# Editing a minibinder against a BON domain-containing protein

The target is a BON domain-containing protein from a Caldilineaceae bacterium.

Target sequence: MVRVDQNTTDRIVAWRVRDALAAHPLLGGHMAQITVIASYEGVVLDGWAHDEEVRRLAETLARRAAGARSIQTNLTMRCTRRQTFEHS

Starting binder: SPSVREAAERLVRAVANGEPPGVLEEAHQRAARAALERGKGYLVEAMRHNIKLGEKPENRPVAREIMELIVAMLLKN

Here is the predicted structure of the unmutated complex.
Amino acid sequence: MVRVDQNTTDRIVAWRVRDALAAHPLLGGHMAQITVIASYEGVVLDGWAHDEEVRRLAETLARRAAGARSIQTNLTMRCTRRQTFEHS
Amino acid sequence: SPSVREAAERLVRAVANGEPPGVLEEAHQRAARAALERGKGYLVEAMRHNIKLGEKPENRPVAREIMELIVAMLLKN
């Protein structure tokens, strides 16, 4: 009997998700840093996003790219103000 | 600002409805002007990218969702 290789499928989906995120103007710059990780439960987004809207944008694009596979988000919100003036 | 909110809402509706290129271009120009006036020029390319995403009908629901996020960024103080 031939079974579908789940690990191979998850890596393909993770690559597709990575490609979709890297292509987006708001996610390819300093507004986020996201690592896409294949796991046995689906795809994990790890890293940070500047604010809630950017985090939700990344999640939305990832869910679209992942199709039926689950997306787990592990994104913290971080300030990027060290690349601008610190507030004081 | 009422005019910034109107521009944002018009852009979202135009994407959601799949309006013709001329309507989308006008909506984009108005929202882009608002973004530049608020010091948020980085949103201008994101709005254009998302208009392109929505050109295919199958992407229209996600393009609407993403545009709502983009205009939320535009409307934040």

All structures and binding outcomes here are computed, and none has been tested experimentally.

## Round 1

Q: Which way does predicted binding move with binder edits leucine 53 to threonine, glutamate 65 to methionine, isoleucine 66 to valine and alanine 72 to leucine?

A: Sharply downward, with no reliable pose. In the incumbent, Glu65 hydrogen-bonds to target Thr60, and Ile66 packs against target Leu57, Thr60 and Leu61. Methionine cannot make that bond and valine is shorter, but neither edit is isolated.

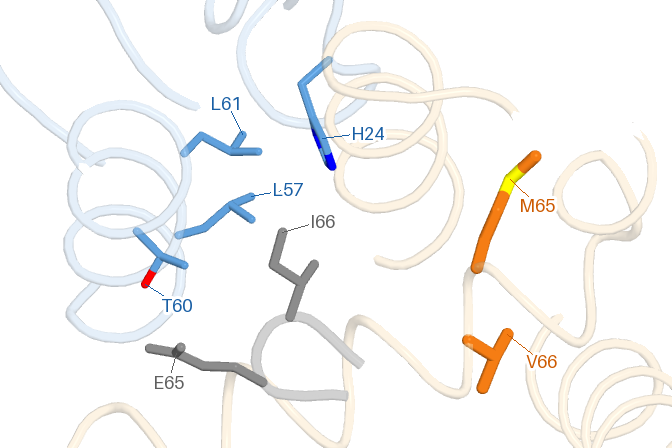
Isoleucine 66 to valine and glutamate 65 to methionine, overlaid on the incumbent's pose near target Leu57, Thr60 and Leu61, with old side chains gray, new ones orange and target residues blue. In every panel, a dashed line is a polar contact in that particular model; only those that persist from model to model count as bonds in the text.

## Round 2

Q: Predict how alanine 46 to glutamate and leucine 53 to valine affect engagement.

A: Probably much weaker engagement; the placement becomes uncertain. Binder Ala46 rests against target Leu26, a greasy neighbor likely to suit a charge poorly.

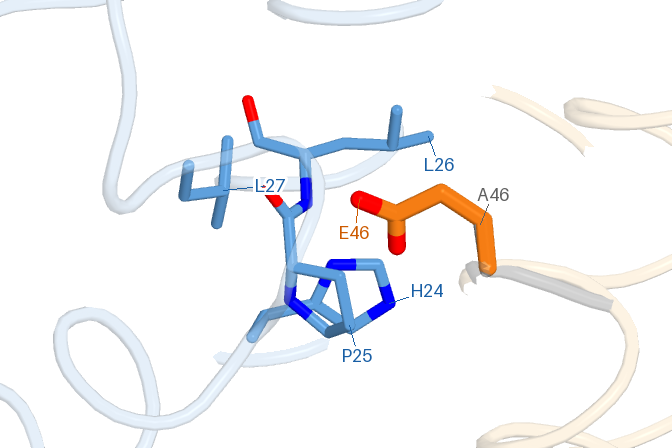
Alanine 46 to glutamate, overlaid on the incumbent's pose near target Pro25 and Leu26.

## Round 3

Q: With histidine 49 to tyrosine and leucine 69 to methionine, does predicted binding retain, exceed or fall short of the incumbent's?

A: It falls far short, without a dependable pose. Binder His49 contacts target His24 and Pro25, while Leu69 lies against target Arg56 and Leu57. Either replacement could disturb the fit.

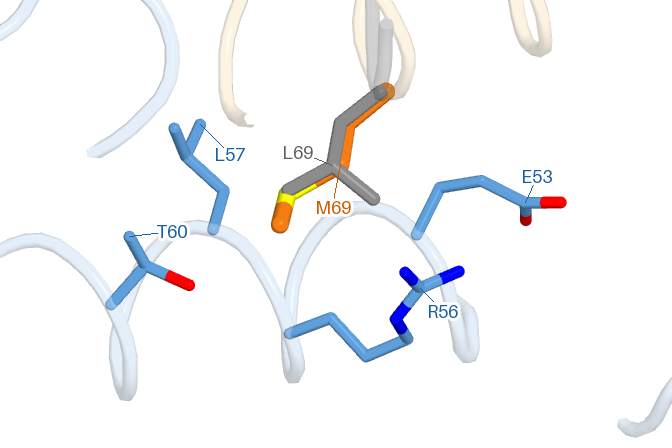
Leucine 69 to methionine beside target Arg56 and Leu57.

## Round 4

Q: For alanine 46 to arginine and leucine 53 to alanine, which way does modelled binding go?

A: Steeply downward, and the docking is unresolved. Both charges now fare badly at binder position 46, suggesting that target Leu26 prefers a small, nonpolar partner, though both rounds also shrink binder Leu53.

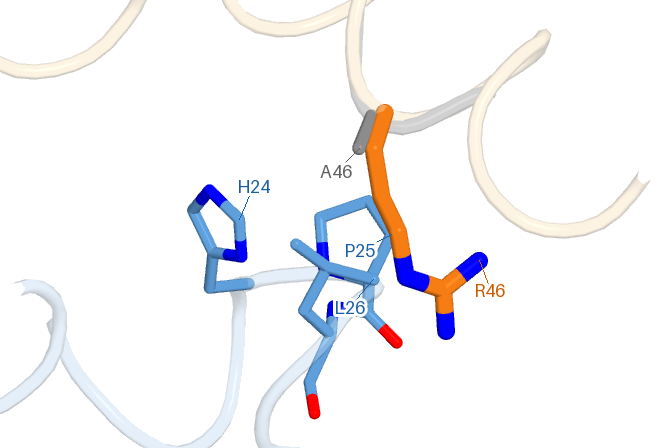
Alanine 46 to arginine, overlaid on the incumbent's pose near target Pro25 and Leu26.

## Round 5

Q: Predict the consequence of glutamate 45 to serine, arginine 48 to tryptophan, asparagine 59 to glycine and isoleucine 66 to valine.

A: Probably far weaker engagement, with no trustworthy pose. Glycine cannot reproduce binder Asn59's hydrogen bond to target Arg64, and serine offers target Pro25 less surface than Glu45. Valine at 66 again accompanies a large drop.

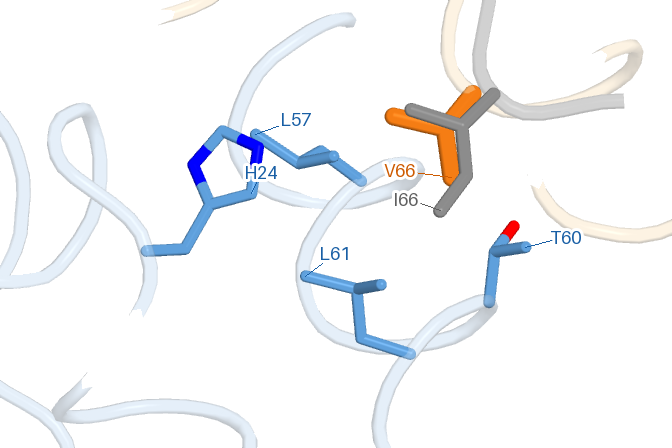
Isoleucine 66 to valine beside target Leu57, Thr60 and Leu61.

## Round 6

Q: How does leucine 43 to valine with glutamate 65 to serine compare with the incumbent?

A: It roughly retains predicted binding, and the incumbent stays. The shorter side chains lose their contacts with target Leu26 and Thr60 respectively, including the hydrogen bond, so these interactions appear dispensable.

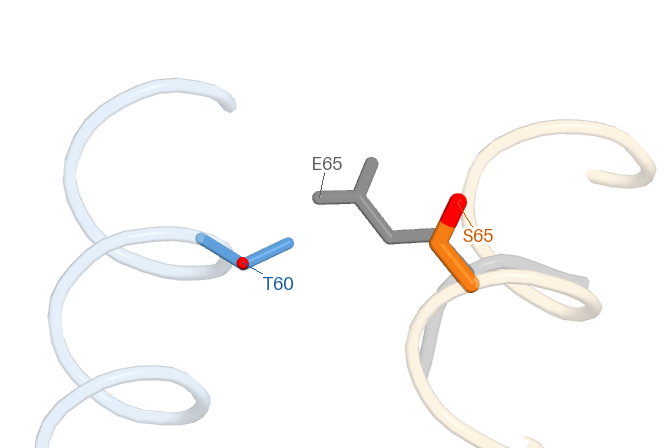
Glutamate 65 to serine beside target Thr60.

## Round 7

Q: What direction does predicted binding take with methionine 73 to arginine and lysine 76 to asparagine?

A: Sharply downward, leaving the pose in doubt. Binder Met73 packs against target Leu26, Glu53 and Val54, and Lys76 forms salt bridges with target Asp51 and Glu53. The edits plausibly put charge on a nonpolar patch while removing it from an acidic one.

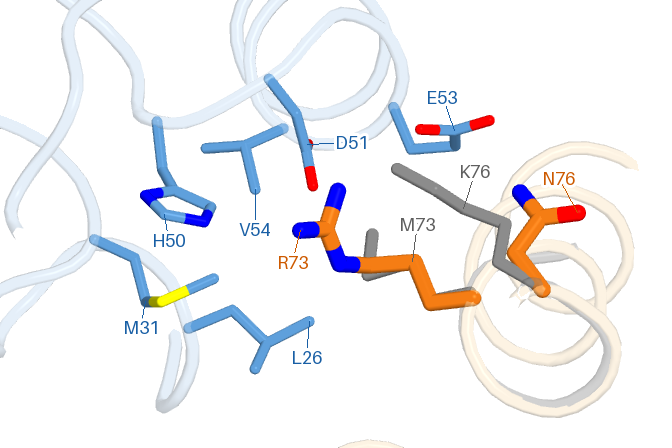
Methionine 73 to arginine and lysine 76 to asparagine, overlaid on the incumbent's pose near target Asp51, Glu53 and Val54.

## Round 8

Q: Predict engagement after leucine 43 to tryptophan and alanine 72 to proline.

A: Probably much weaker, with no settled arrangement. Binder Ala72 only grazes target Glu53, but proline could break its helix, the fourth. Tryptophan may also crowd target Leu26.

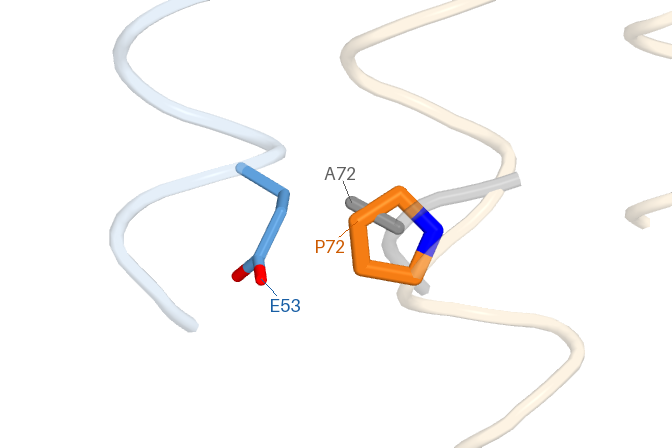
Alanine 72 to proline beside target Glu53.

## Round 9

Q: Does tyrosine 42 to tryptophan with histidine 49 to serine match, exceed or fall short of the incumbent?

A: Predicted binding falls far short. Binder Trp42 only brushes target Leu26, where tyrosine packs, and Ser49 loses histidine's contacts with target His24 and Pro25. The binder's third helix seems to need its hold on this stretch.

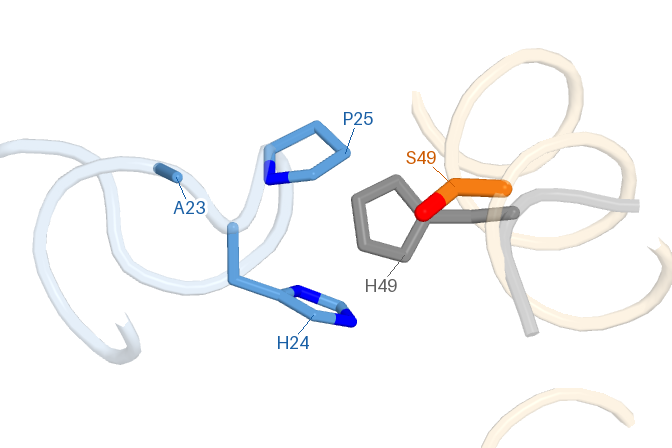
Histidine 49 to serine beside target His24 and Pro25.

## Round 10

Q: Which way does predicted binding move with glutamate 65 to threonine, alanine 72 to histidine, methionine 73 to tyrosine and lysine 76 to histidine?

A: Far downward, with no credible pose. Mostly neutral histidine is a poor substitute for lysine beside target Asp51 and Glu53, and rigid tyrosine may not fit where flexible methionine does.

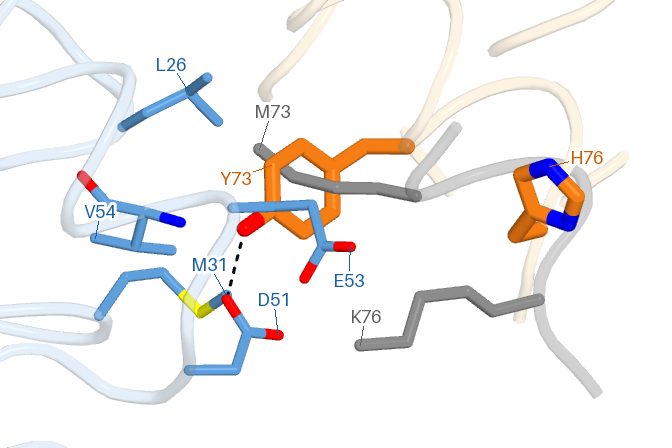
Methionine 73 to tyrosine and lysine 76 to histidine near target Asp51, Glu53 and Val54.

## Round 11

Q: Predict the effect of alanine 16 to glutamate, histidine 49 to tyrosine, leucine 53 to glutamine and valine 62 to phenylalanine.

A: Probably weaker engagement. Binder Tyr49 additionally reaches target Ala23, and Phe62 extends from target Arg64 to Thr60 and Leu61. However, Gln53 loses leucine's light touch on target Arg64, and Glu65 loses its hydrogen bond. Glu16 makes no steady contact. These changes do not clearly explain the decline.

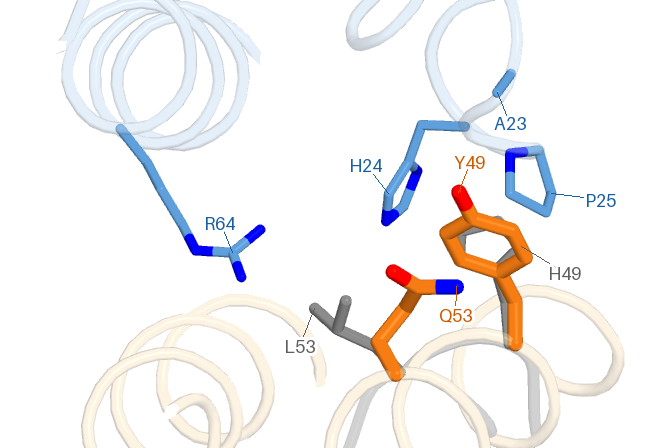
Histidine 49 to tyrosine and leucine 53 to glutamine near target Ala23, His24, Pro25 and Arg64.

## Round 12

Q: How does the variant with leucine 43 to glutamine, valine 62 to isoleucine, isoleucine 70 to tyrosine and lysine 76 to phenylalanine compare with the incumbent?

A: It falls far short in prediction and cannot be placed reliably. Phenylalanine cannot form binder Lys76's salt bridges, and Gln43 and Tyr70 bring polarity and bulk toward target Leu26.

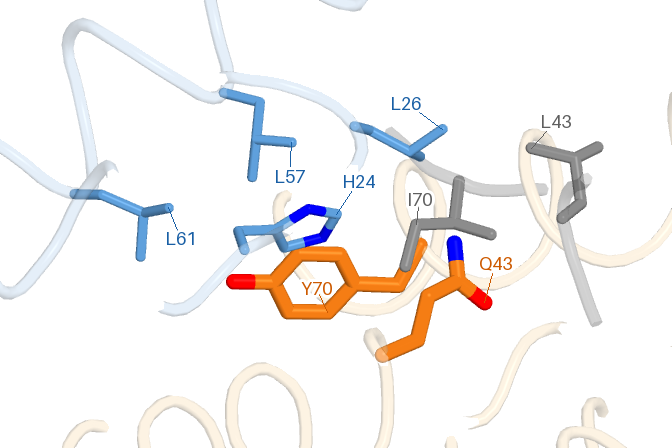
Isoleucine 70 to tyrosine and leucine 43 to glutamine near target Leu26 and Leu57.

## Round 13

Q: For histidine 49 to tyrosine and isoleucine 66 to leucine, which way does modelled binding go?

A: Upward, and this variant becomes the incumbent. Binder Tyr49's larger side chain covers target Ala23 as well as His24 and Pro25, while Leu66 keeps isoleucine's partners. Binder Asn50 gains a hydrogen bond to target His24, and Ile70 now packs against target Leu57. Tyrosine's earlier setbacks may therefore reflect its companion edits.

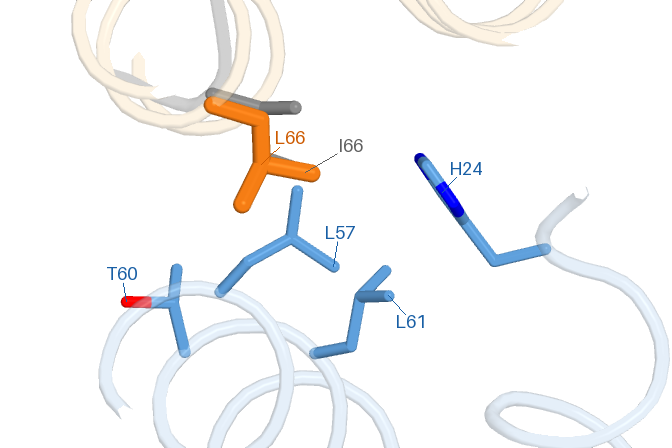
Isoleucine 66 to leucine beside target Leu57, Thr60 and Leu61.

## Round 14

Q: Predict the consequence of glutamate 45 to lysine and asparagine 59 to aspartate.

A: Probably stronger engagement, and both edits carry forward. Binder Asp59 turns a hydrogen bond with target Arg64 into a salt bridge, while Lys45 still packs against target Pro25. The charge pairing is a plausible cause, though not isolated.

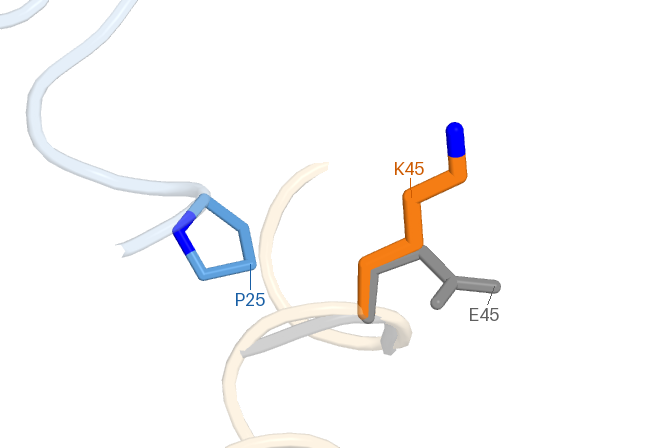
Glutamate 45 to lysine beside target Pro25.

## Round 15

Q: With leucine 53 to phenylalanine, valine 62 to threonine, glutamate 68 to arginine and isoleucine 70 to threonine, does predicted binding retain, exceed or fall short of the incumbent's?

A: It exceeds it, and all four edits are kept. Binder Phe53 reaches target Leu61, which leucine did not. That nonpolar contact may outweigh the apparent costs: both threonines touch the target only lightly, Arg68 approaches the like-charged target Arg56, and Glu65 loses its hydrogen bond.

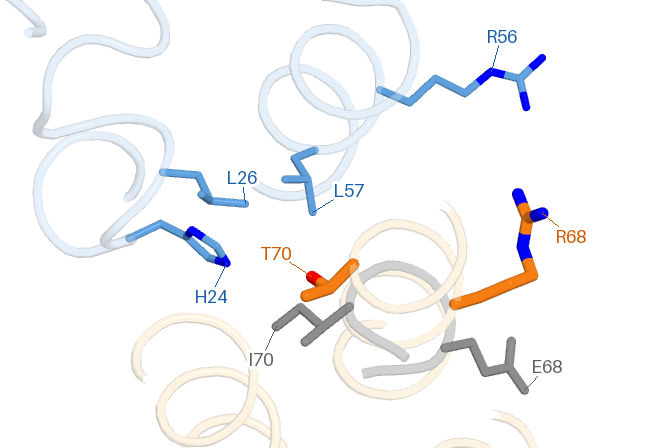
Isoleucine 70 to threonine and glutamate 68 to arginine near target Leu26, Arg56 and Leu57.

## Round 16

Q: What direction does predicted binding take with tyrosine 49 to glutamine and phenylalanine 53 to valine?

A: Steeply downward, with the pose uncertain. The binder gives up two rings, one against target Ala23, His24 and Pro25 and one against target Leu61. The replacements probably cover too little.

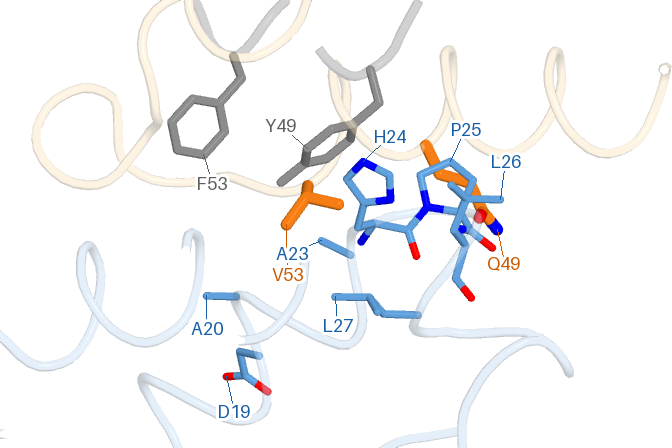
Tyrosine 49 to glutamine and phenylalanine 53 to valine, overlaid on the incumbent's pose near target Ala23, His24 and Pro25.

## Round 17

Q: Predict engagement after leucine 69 to methionine and lysine 76 to glutamate.

A: Probably far weaker, with no convincing placement. Binder Glu76 would face target Asp51 and Glu53, likely trading attraction for repulsion. Met69 also features in round 3's drop, so it may contribute.

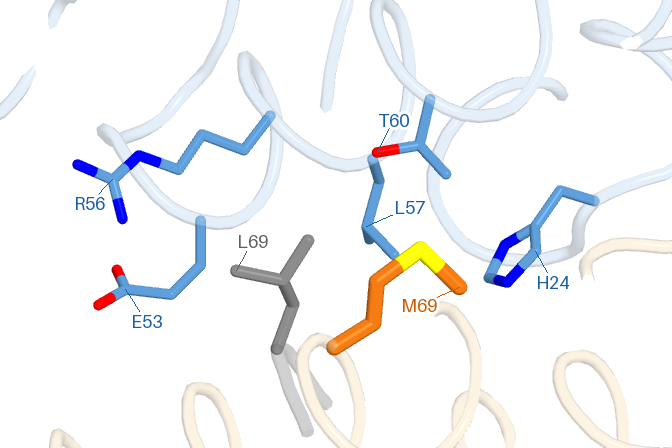
Leucine 69 to methionine, overlaid on the incumbent's pose near target Glu53, Arg56 and Leu57.

## Round 18

Q: How does glutamate 58 to glutamine with leucine 66 to isoleucine compare with the incumbent?

A: It roughly retains predicted binding, and the incumbent stays. Binder position 58 still skims target Arg64, position 66 keeps its partners, and Tyr42 gains contact with target Met31. The two isomers look interchangeable, hinting that Tyr49 matters more in round 13.

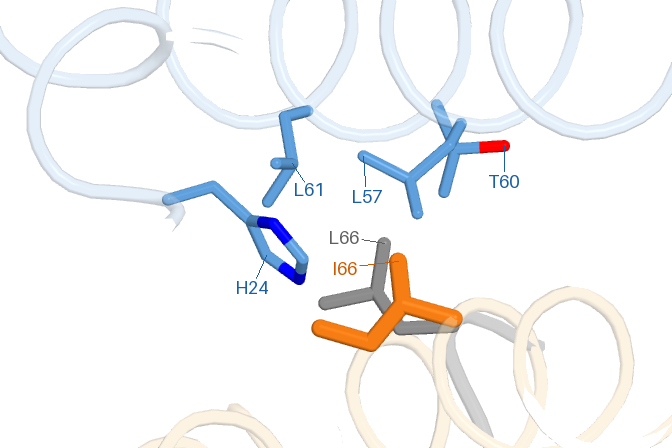
Leucine 66 to isoleucine beside target Leu57, Thr60 and Leu61.

## What the target wants

The best design combines the edits of rounds 13, 14 and 15, and its predicted binding is far better than the starting binder's.

Final binder: SPSVREAAERLVRAVANGEPPGVLEEAHQRAARAALERGKGYLVKAMRYNIKFGEKPEDRPTARELMRLTVAMLLKN

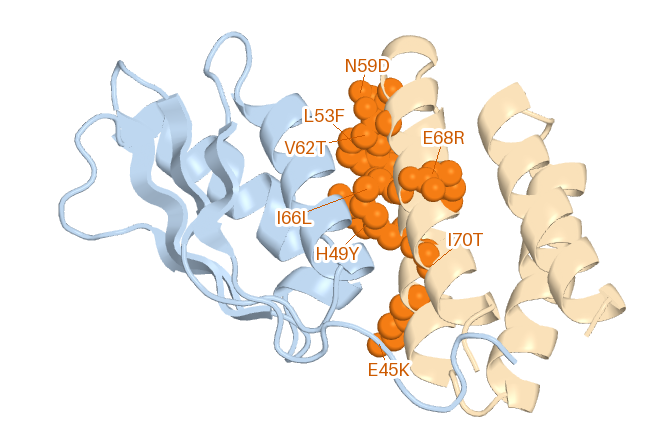
The final complex, with the target pale blue, the binder pale orange and side chains that differ from the start as orange spheres.

The predictions favor a nonpolar center flanked by complementary charges, although the edits always come in groups. On the binder's third helix, they favor Tyr42 and small Ala46 against target Leu26, Tyr49 across target Ala23 to Pro25, Asn50 bonded to target His24, and Phe53 against target Leu61. On the fourth, they favor leucine or isoleucine at 66 and leucine at 69 around target Leu57, with Met73 against target Glu53 and Val54. At the edges, acidic binder Asp59 meets target Arg64, and basic Lys76 meets target Asp51 and Glu53.

Binder positions 43 and 65 appear to tolerate shortening. The predictions argue against charge at 46, smaller residues at 49, 53 or 66, methionine at 69, proline in the fourth helix, and replacing Met73 or Lys76.